Side-chain recognition between a minibinder and a HEAT repeat domain-containing protein

The target is a HEAT repeat domain-containing protein, with the sequence: MTAQPRKMSEIMKEMSERLLRHPSEVPSSEAAHVALFFANAAWNESVGLGDSREGYRNVWETIEAENPELWNEFKSNDINAMIDELIQYKKNHYPDDQRRILLCGISDGKVRVEWLKAAAPGVDSRWEMQLYGLVRIGDREQAIRFLQETRGMSNKEAAKRVAAVAAELGIK

The starting binder is: MSKEEWLEKIAKALKKEIKRFGIDPSKSSIIDVLSLAMNIAEQSSEDINPEDSKEVAKVAIKVYKELFLNS

In silico complex, binder last:
């Protein structure tokens, strides 16, 4: 594991394109975002961050109602099959990559990914992603409370940790 | 935190990230906003249950109307 890993943005684009019927063509903005959403979901599930497939189905139904022709750009409309295919793809091509996706989207026509390296041994990965997620969305008070409730930190120590996480993320 | 507080935080983050990701009001659709909102919600919660995901969608639709249809 001494080679430089590929950029997460390149991997997410690659995986998202596997869901599209015509990957060599420029997809609609809608198809690109939806495909990227499922690539993000499959990647995080494969690294142990959860299985929110019922929630994804509800959001997907809303998307489908707004744009029923979207499925013409996709190979399938089976949510579970799409996620399962991408999980298998990750296992086959990136079996040792344990990066965790914090935020993934498209900006100026380019895939952008904010990610965390693999959790250290003994660290609860889901807990850590929750902390970083709370700080990332700007909810420092809830991040402080989260640390107090889950780690028994004093308010002062929790605030210090939250500030450090914010600095790491480049957030004021 | 309460569900209502959590949803309000998602809405605020979504509005900020729409600008950061360069989502253009003249070219955007509700699907762009829903996809981003769901990404944000997933990273900020331990689990996303069916009831919360419906509420995230409602928040995303509300934000879309505020930014793109009422300008």
């Amino acid at each position: 594991m001494t080679a430089q890993p590929r950029k997460m943005s390149e991997i997410m684009k690659e995986m998202s394109e596997r869901l599209l019927r015509h990957p060599s063509e420029v997809p609609s903005s809608e198809a690109a975002h939806v495909a990227l959403f499922f690539a993000n979901a499959a990647w995080n599930e494969s690294v142990g961050l959860g299985d929110s497939r019922e929630g994804y189905r509800n959001v997907w139904e809303t998307i489908e109602a707004e744009n029923p022709e979207l499925w013409n750009e996709f190979k399938s409309n089976d949510i579970n099959a799409m996620i399962d295919e991408l999980i298998q793809y990750k296992k086959n091509h990136y079996p040792d990559d344990q990066r965790r996706i914090l935020l993934c989207g498209i900006s100026d026509g380019k895939v952008r990914v904010e990610w965390l390296k693999a959790a250290a041994p003994g660290v609860d990965s889901r807990w850590e992603m929750q902390l970083y997620g709370l700080v990332r969305i700007g909810d420092r008070e809830q991040a402080i409370r989260f640390l107090q409730e889950t780690r028994g930190m004093s308010n002062k120590e929790a605030a210090k940790r939250v500030a450090a996480v914010a600095a790491e993320l480049g957030i004021k | 935190m309460s569900k209502e507080e959590w949803l309000e935080k998602i809405a605020k983050a979504l509005k900020k990230e729409i600008k950061r990701f360069g989502i253009d009001p003249s070219k955007s659709s509700i699907i762009d906003v829903l996809s981003l909102a769901m990404n944000i919600a997933e990273q900020s919660s331990e689990d996303i249950n069916p009831e919360d995901s419906k509420e995230v969608a409602k928040v995303a639709i509300k934000v879309y109307k505020e930014l793109f249809l009422n300008s």

All structures and outcomes here are computed rather than measured, with each mutation judged by how a structure prediction model scores the interface.

1. The first design changes binder glutamate 5 to arginine, aspartate 32 to glutamate, leucine 34 to isoleucine and serine 53 to asparagine. It is inferior to the start by the score. Originally, Asp32 hydrogen-bonds to target His33, Leu34 rests against target Thr62, and Ser53 hydrogen-bonds to target Asn58, while Glu5 has no steady partner. The mutant cannot be placed reliably, so its contacts are unknown. The start remains the running best.

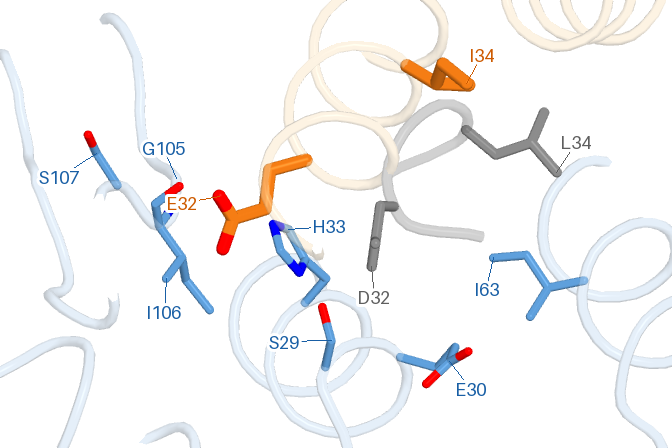
Aspartate 32 to glutamate and leucine 34 to isoleucine are overlaid on the earlier pose near target His33 and Ile63, with old side chains gray, new ones orange and target residues blue. In every panel, a dashed line is a polar contact in that particular model; a bond that most other predictions lack is treated as absent in the text.

2. Mutating binder lysine 9 to isoleucine and isoleucine 40 to histidine gives an inferior design. Lys9 forms a salt bridge with target Asp139, and Ile40 grazes target Leu103 and Ile137. Removing a charge pair or bringing a polar ring toward hydrocarbon could each be costly, but no dependable complex emerges to distinguish them.

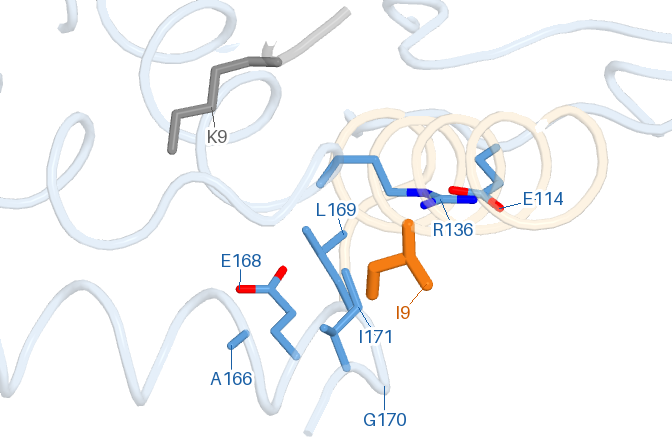
Lysine 9 to isoleucine is overlaid on the earlier pose, with target Glu114, Arg136 and Leu169.

3. This design takes binder phenylalanine 21 to isoleucine, methionine 38 to leucine, glutamate 42 to histidine and serine 44 to asparagine. By the score, it is inferior. Phe21 lies across target strand residues Leu103, Gly105, Ser107 and Arg112, while Met38 meets target Phe37 and Val59. Glu42 hydrogen-bonds to target Tyr56, and the Ser44 backbone to target Gln130. A branched side chain may cover the strands less well than a flat ring, although the mutant's placement is uncertain.

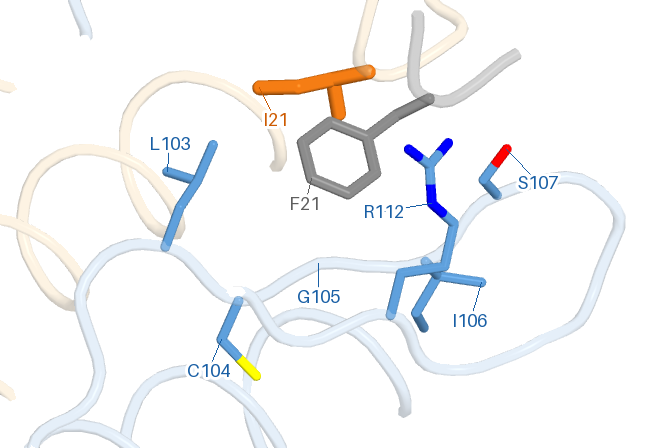
Phenylalanine 21 to isoleucine is overlaid on the earlier pose beside target Leu103, Gly105 and Arg112.

4. Binder arginine 20 goes to tyrosine, isoleucine 31 to valine, isoleucine 40 to tryptophan and glutamate 46 to aspartate. The result is inferior to the running best. Tyrosine cannot reproduce the salt bridge from Arg20 to target Glu114, and valine offers less surface than Ile31 presents to target Glu30 and Ile63. With no trustworthy arrangement predicted, these remain possible causes only.

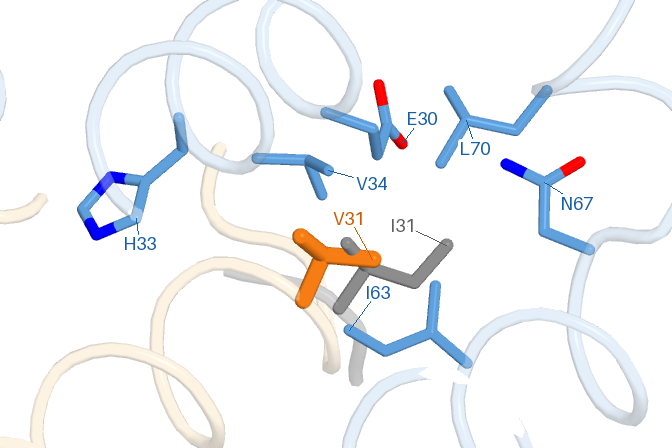
Isoleucine 31 to valine is shown with target Glu30, His33, Val34 and Ile63.

5. A single mutation, binder glutamate 17 to aspartate, is far superior by the score and becomes the running best. Both acids touch target Leu103 and form a salt bridge with target Arg136. Nearby, binder Phe21 gains a backbone hydrogen bond to target Arg112 and contact with target Glu114, and binder Arg20 no longer crowds the like-charged Arg112. The shorter acid appears to keep the charge pair while letting the first helix settle against the strands.

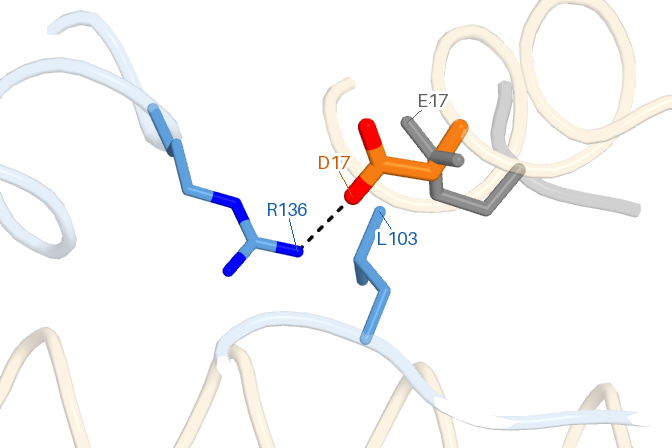
Glutamate 17 to aspartate is shown with target Leu103 and Arg136.

6. With Asp17 carried forward, binder serine 2 is mutated to threonine and glutamine 43 to asparagine. This design is far inferior. Ser2 has no lasting target contact, whereas Gln43 hydrogen-bonds to both the Leu102 backbone and Arg136 of the target. A shorter amide may fail to span these partners, but the model cannot position this mutant with confidence.

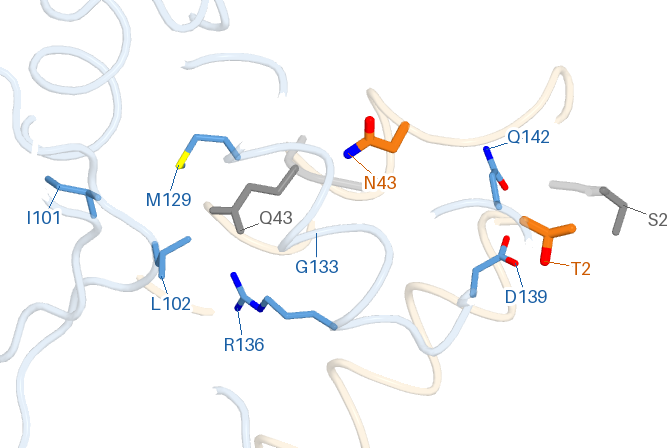
Glutamine 43 to asparagine and serine 2 to threonine are overlaid on the earlier pose, with target Leu102, Arg136 and Gln142.

7. Changing binder isoleucine 10 to histidine and glutamate 46 to histidine is inferior by the score. Either residue at position 10 only brushes target Ile137. Where Glu46 leans on target Gln130, His46 hydrogen-bonds to it and adds a backbone hydrogen bond to target Arg126. These apparent gains do not explain the decline.

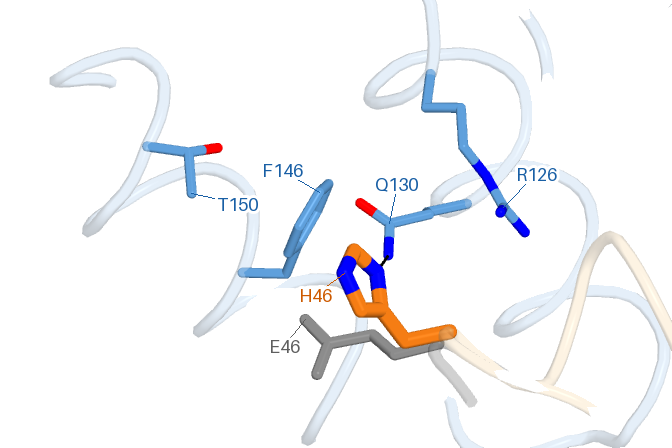
Glutamate 46 to histidine is shown with target Arg126 and Gln130.

8. Binder methionine 38 goes to tyrosine and glutamine 43 to threonine, and the design is far inferior. The flexible Met38 fits against target Gly55 and Tyr56, where a rigid ring may be hard to accommodate. Threonine probably lacks the reach for the hydrogen bonds of Gln43. No reliable complex is available to test either idea.

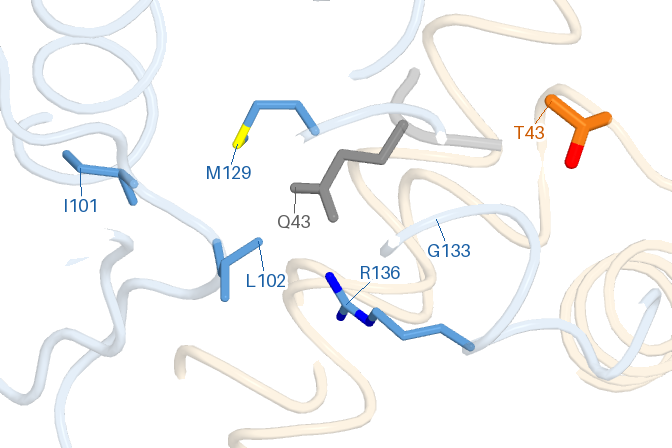
Glutamine 43 to threonine is overlaid on the earlier pose near target Leu102, Met129 and Arg136.

9. The next design changes binder lysine 9 to methionine, leucine 34 to phenylalanine, glutamate 42 to serine and glutamine 43 to valine. The score rates it far inferior, and its placement is unresolved. Methionine cannot pair by charge with target Asp139, nor can a valine side chain hydrogen-bond to target Leu102. Phenylalanine may crowd target Val59 and Ile63, and serine may fall short of target Ser52, the partner of Glu42. These effects cannot be separated.

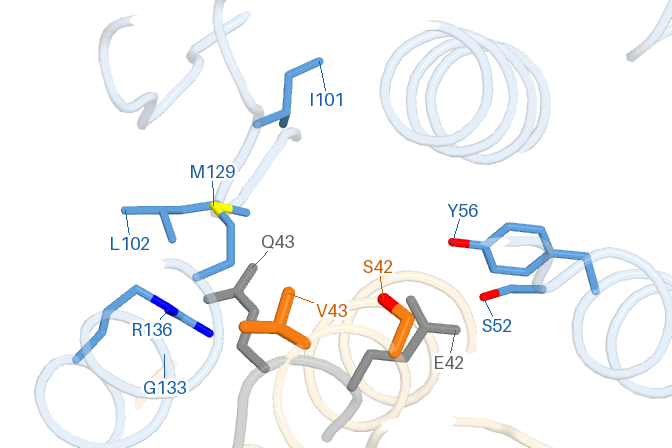
Glutamine 43 to valine and glutamate 42 to serine are shown with target Ser52, Tyr56, Leu102 and Arg136.

10. Taking binder lysine 9 to leucine and glutamate 51 to histidine yields a far inferior design, with no dependable binding geometry. Lys9 lies along target Ile137 and pairs with target Asp139, while Glu51 has no regular target partner. A purely hydrophobic residue may suit this partly acidic patch poorly, though His51 could also affect the binder's own helix.

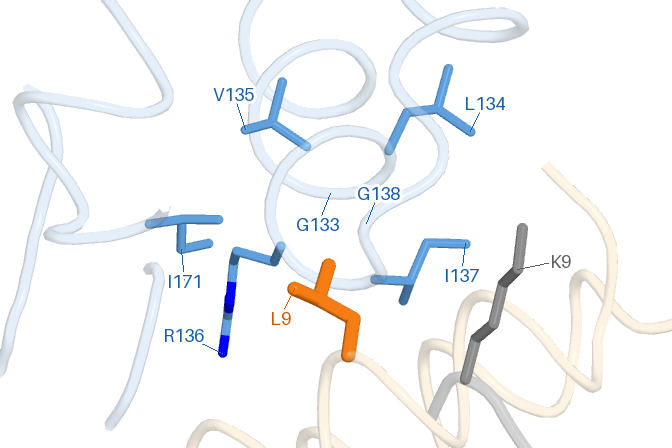
Lysine 9 to leucine is overlaid on the earlier pose near target Arg136, Ile137 and Gly138.

11. Binder glutamine 43 is now mutated to asparagine alone. It is inferior by the score. Asn43 keeps the hydrogen bond to the target Leu102 backbone and still touches target Met129, but loses the bond to target Arg136, consistent with its shorter reach. The steeper fall in design 6 suggests that Thr2 adds a cost there, for reasons the contacts do not reveal.

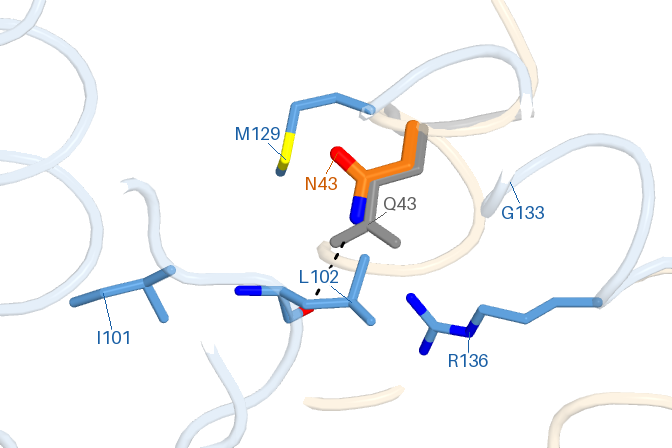
Glutamine 43 to asparagine is shown with target Leu102, Met129 and Arg136.

12. This design takes binder alanine 13 to glutamine, aspartate 32 to asparagine, serine 35 to asparagine and alanine 57 to valine. It is superior, and all four mutations enter the running best. Gln13 adds target Arg136 to the existing contact with target Ile137. Asn32 retains a hydrogen bond to the target Ile106 backbone, while Asn35 stays against target Phe37 and gains one to the target Cys104 backbone. Position 57 exchanges target Thr62 for Val59. Amides can both donate and accept hydrogen bonds, which plausibly suits an exposed strand backbone, although no mutation is tested alone. Binder Lys9 loses its salt bridge, so that pairing appears dispensable here.

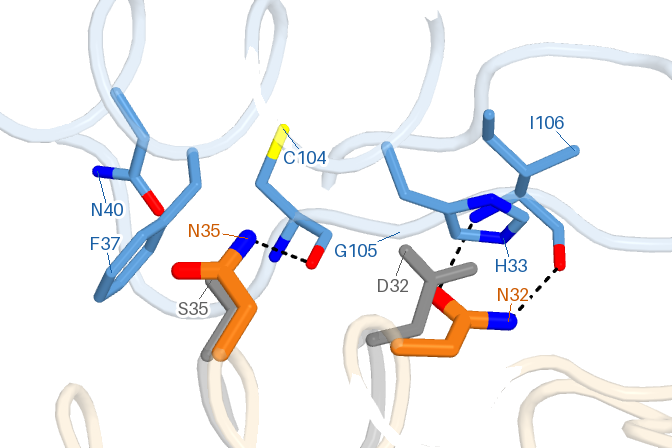
Aspartate 32 to asparagine and serine 35 to asparagine are shown with target His33, Phe37, Cys104 and Ile106.

13. Mutation of binder leucine 34 to alanine is far inferior by the score. Leu34 nestles against target Val59 and Ile63, whereas Ala34 only skims target Phe37 and Val59. The binder shifts, and its Lys9, Gln13 and Arg20 all lose contacts. Leucine's hydrophobic bulk thus seems to hold even the neighboring helix in register.

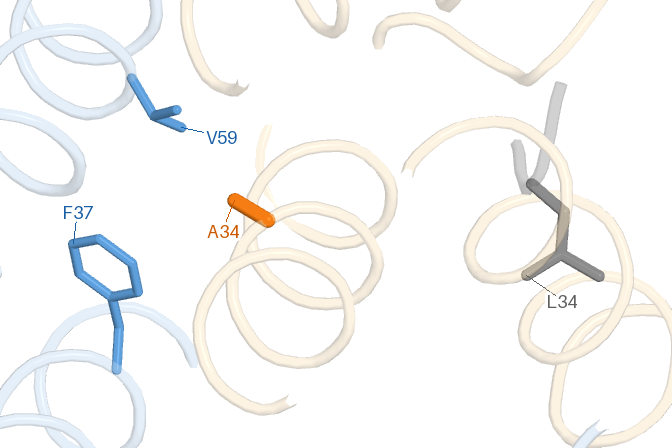
Leucine 34 to alanine is shown with target Phe37 and Val59, the old binder overlaid on the new pose.

14. Binder glutamine 43 goes to asparagine and glutamate 46 to glycine. The pair is superior and is carried forward. Asn43 keeps the hydrogen bond to the target Leu102 backbone, with less packing. Gly46 gives up a backbone hydrogen bond to target Arg126, but binder Ser44 gains one to target Gln130, and binder Asn39 settles against target Leu102 and Leu103. Unlike in design 11, Gln43 has no bond to target Arg136 left to lose, so shortening it may cost less. Glycine may also relax the loop, and neither mutation can take sole credit.

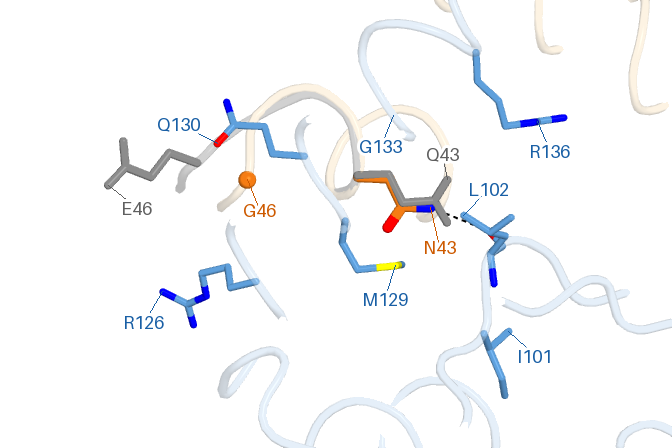
Glutamine 43 to asparagine and glutamate 46 to glycine are shown with target Leu102, Arg126 and Gln130.

15. Changing binder phenylalanine 21 to tyrosine, aspartate 47 to isoleucine, isoleucine 48 to arginine and lysine 54 to leucine gives an inferior design. Tyr21 adds a hydrogen bond to target Glu114, and Ile47 reaches target Gly55. However, Arg48 abandons the packing of Ile48 against target Tyr56 and approaches the like-charged target Arg126, while Leu54 keeps little of lysine's contact with target Asn58. These losses may outweigh the gains.

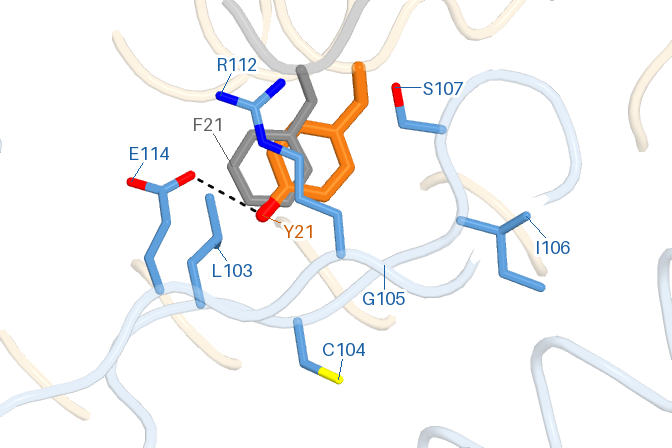
Phenylalanine 21 to tyrosine is shown with target Leu103, Ser107, Arg112 and Glu114.

Design 14 is the best overall and is far superior to the start by the score, with a confidently predicted interface. It carries Gln13, Asp17, Asn32, Asn35, Asn43, Gly46 and Val57.

Its sequence is: MSKEEWLEKIAKQLKKDIKRFGIDPSKSSIINVLNLAMNIAENSSGDINPEDSKEVVKVAIKVYKELFLNS

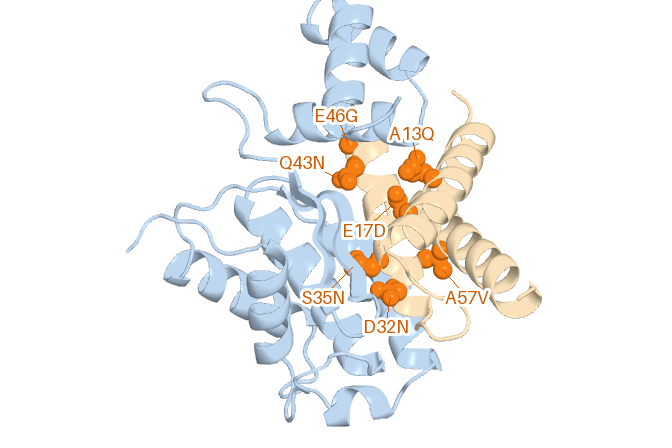
The final complex shows the target in pale blue and the binder in pale orange, with side chains that differ from the start as orange spheres.

Against this target, the predictions favor a short acid at binder position 17, facing target Arg136, and a leucine-sized hydrophobic residue at position 34. Single mutations support both. Evidence from combined mutations favors amides at binder positions 32, 35 and 43, bonding to the target backbone at Ile106, Cys104 and Leu102 respectively. Asparagine at 43 is favored only in the later background that includes Gly46.

The modelled interface also rests on an aromatic ring at binder position 21 over the target strands, on hydrophobic binder residues Ile31, Met38 and Ile48 against the target helices, and on binder Arg20 paired with target Glu114. The predictions most clearly disfavor trimming binder Leu34 to alanine. More tentatively, they disfavor hydrophobic replacements for binder Lys9, threonine or valine at position 43, and a positive charge at position 48 beside target Arg126.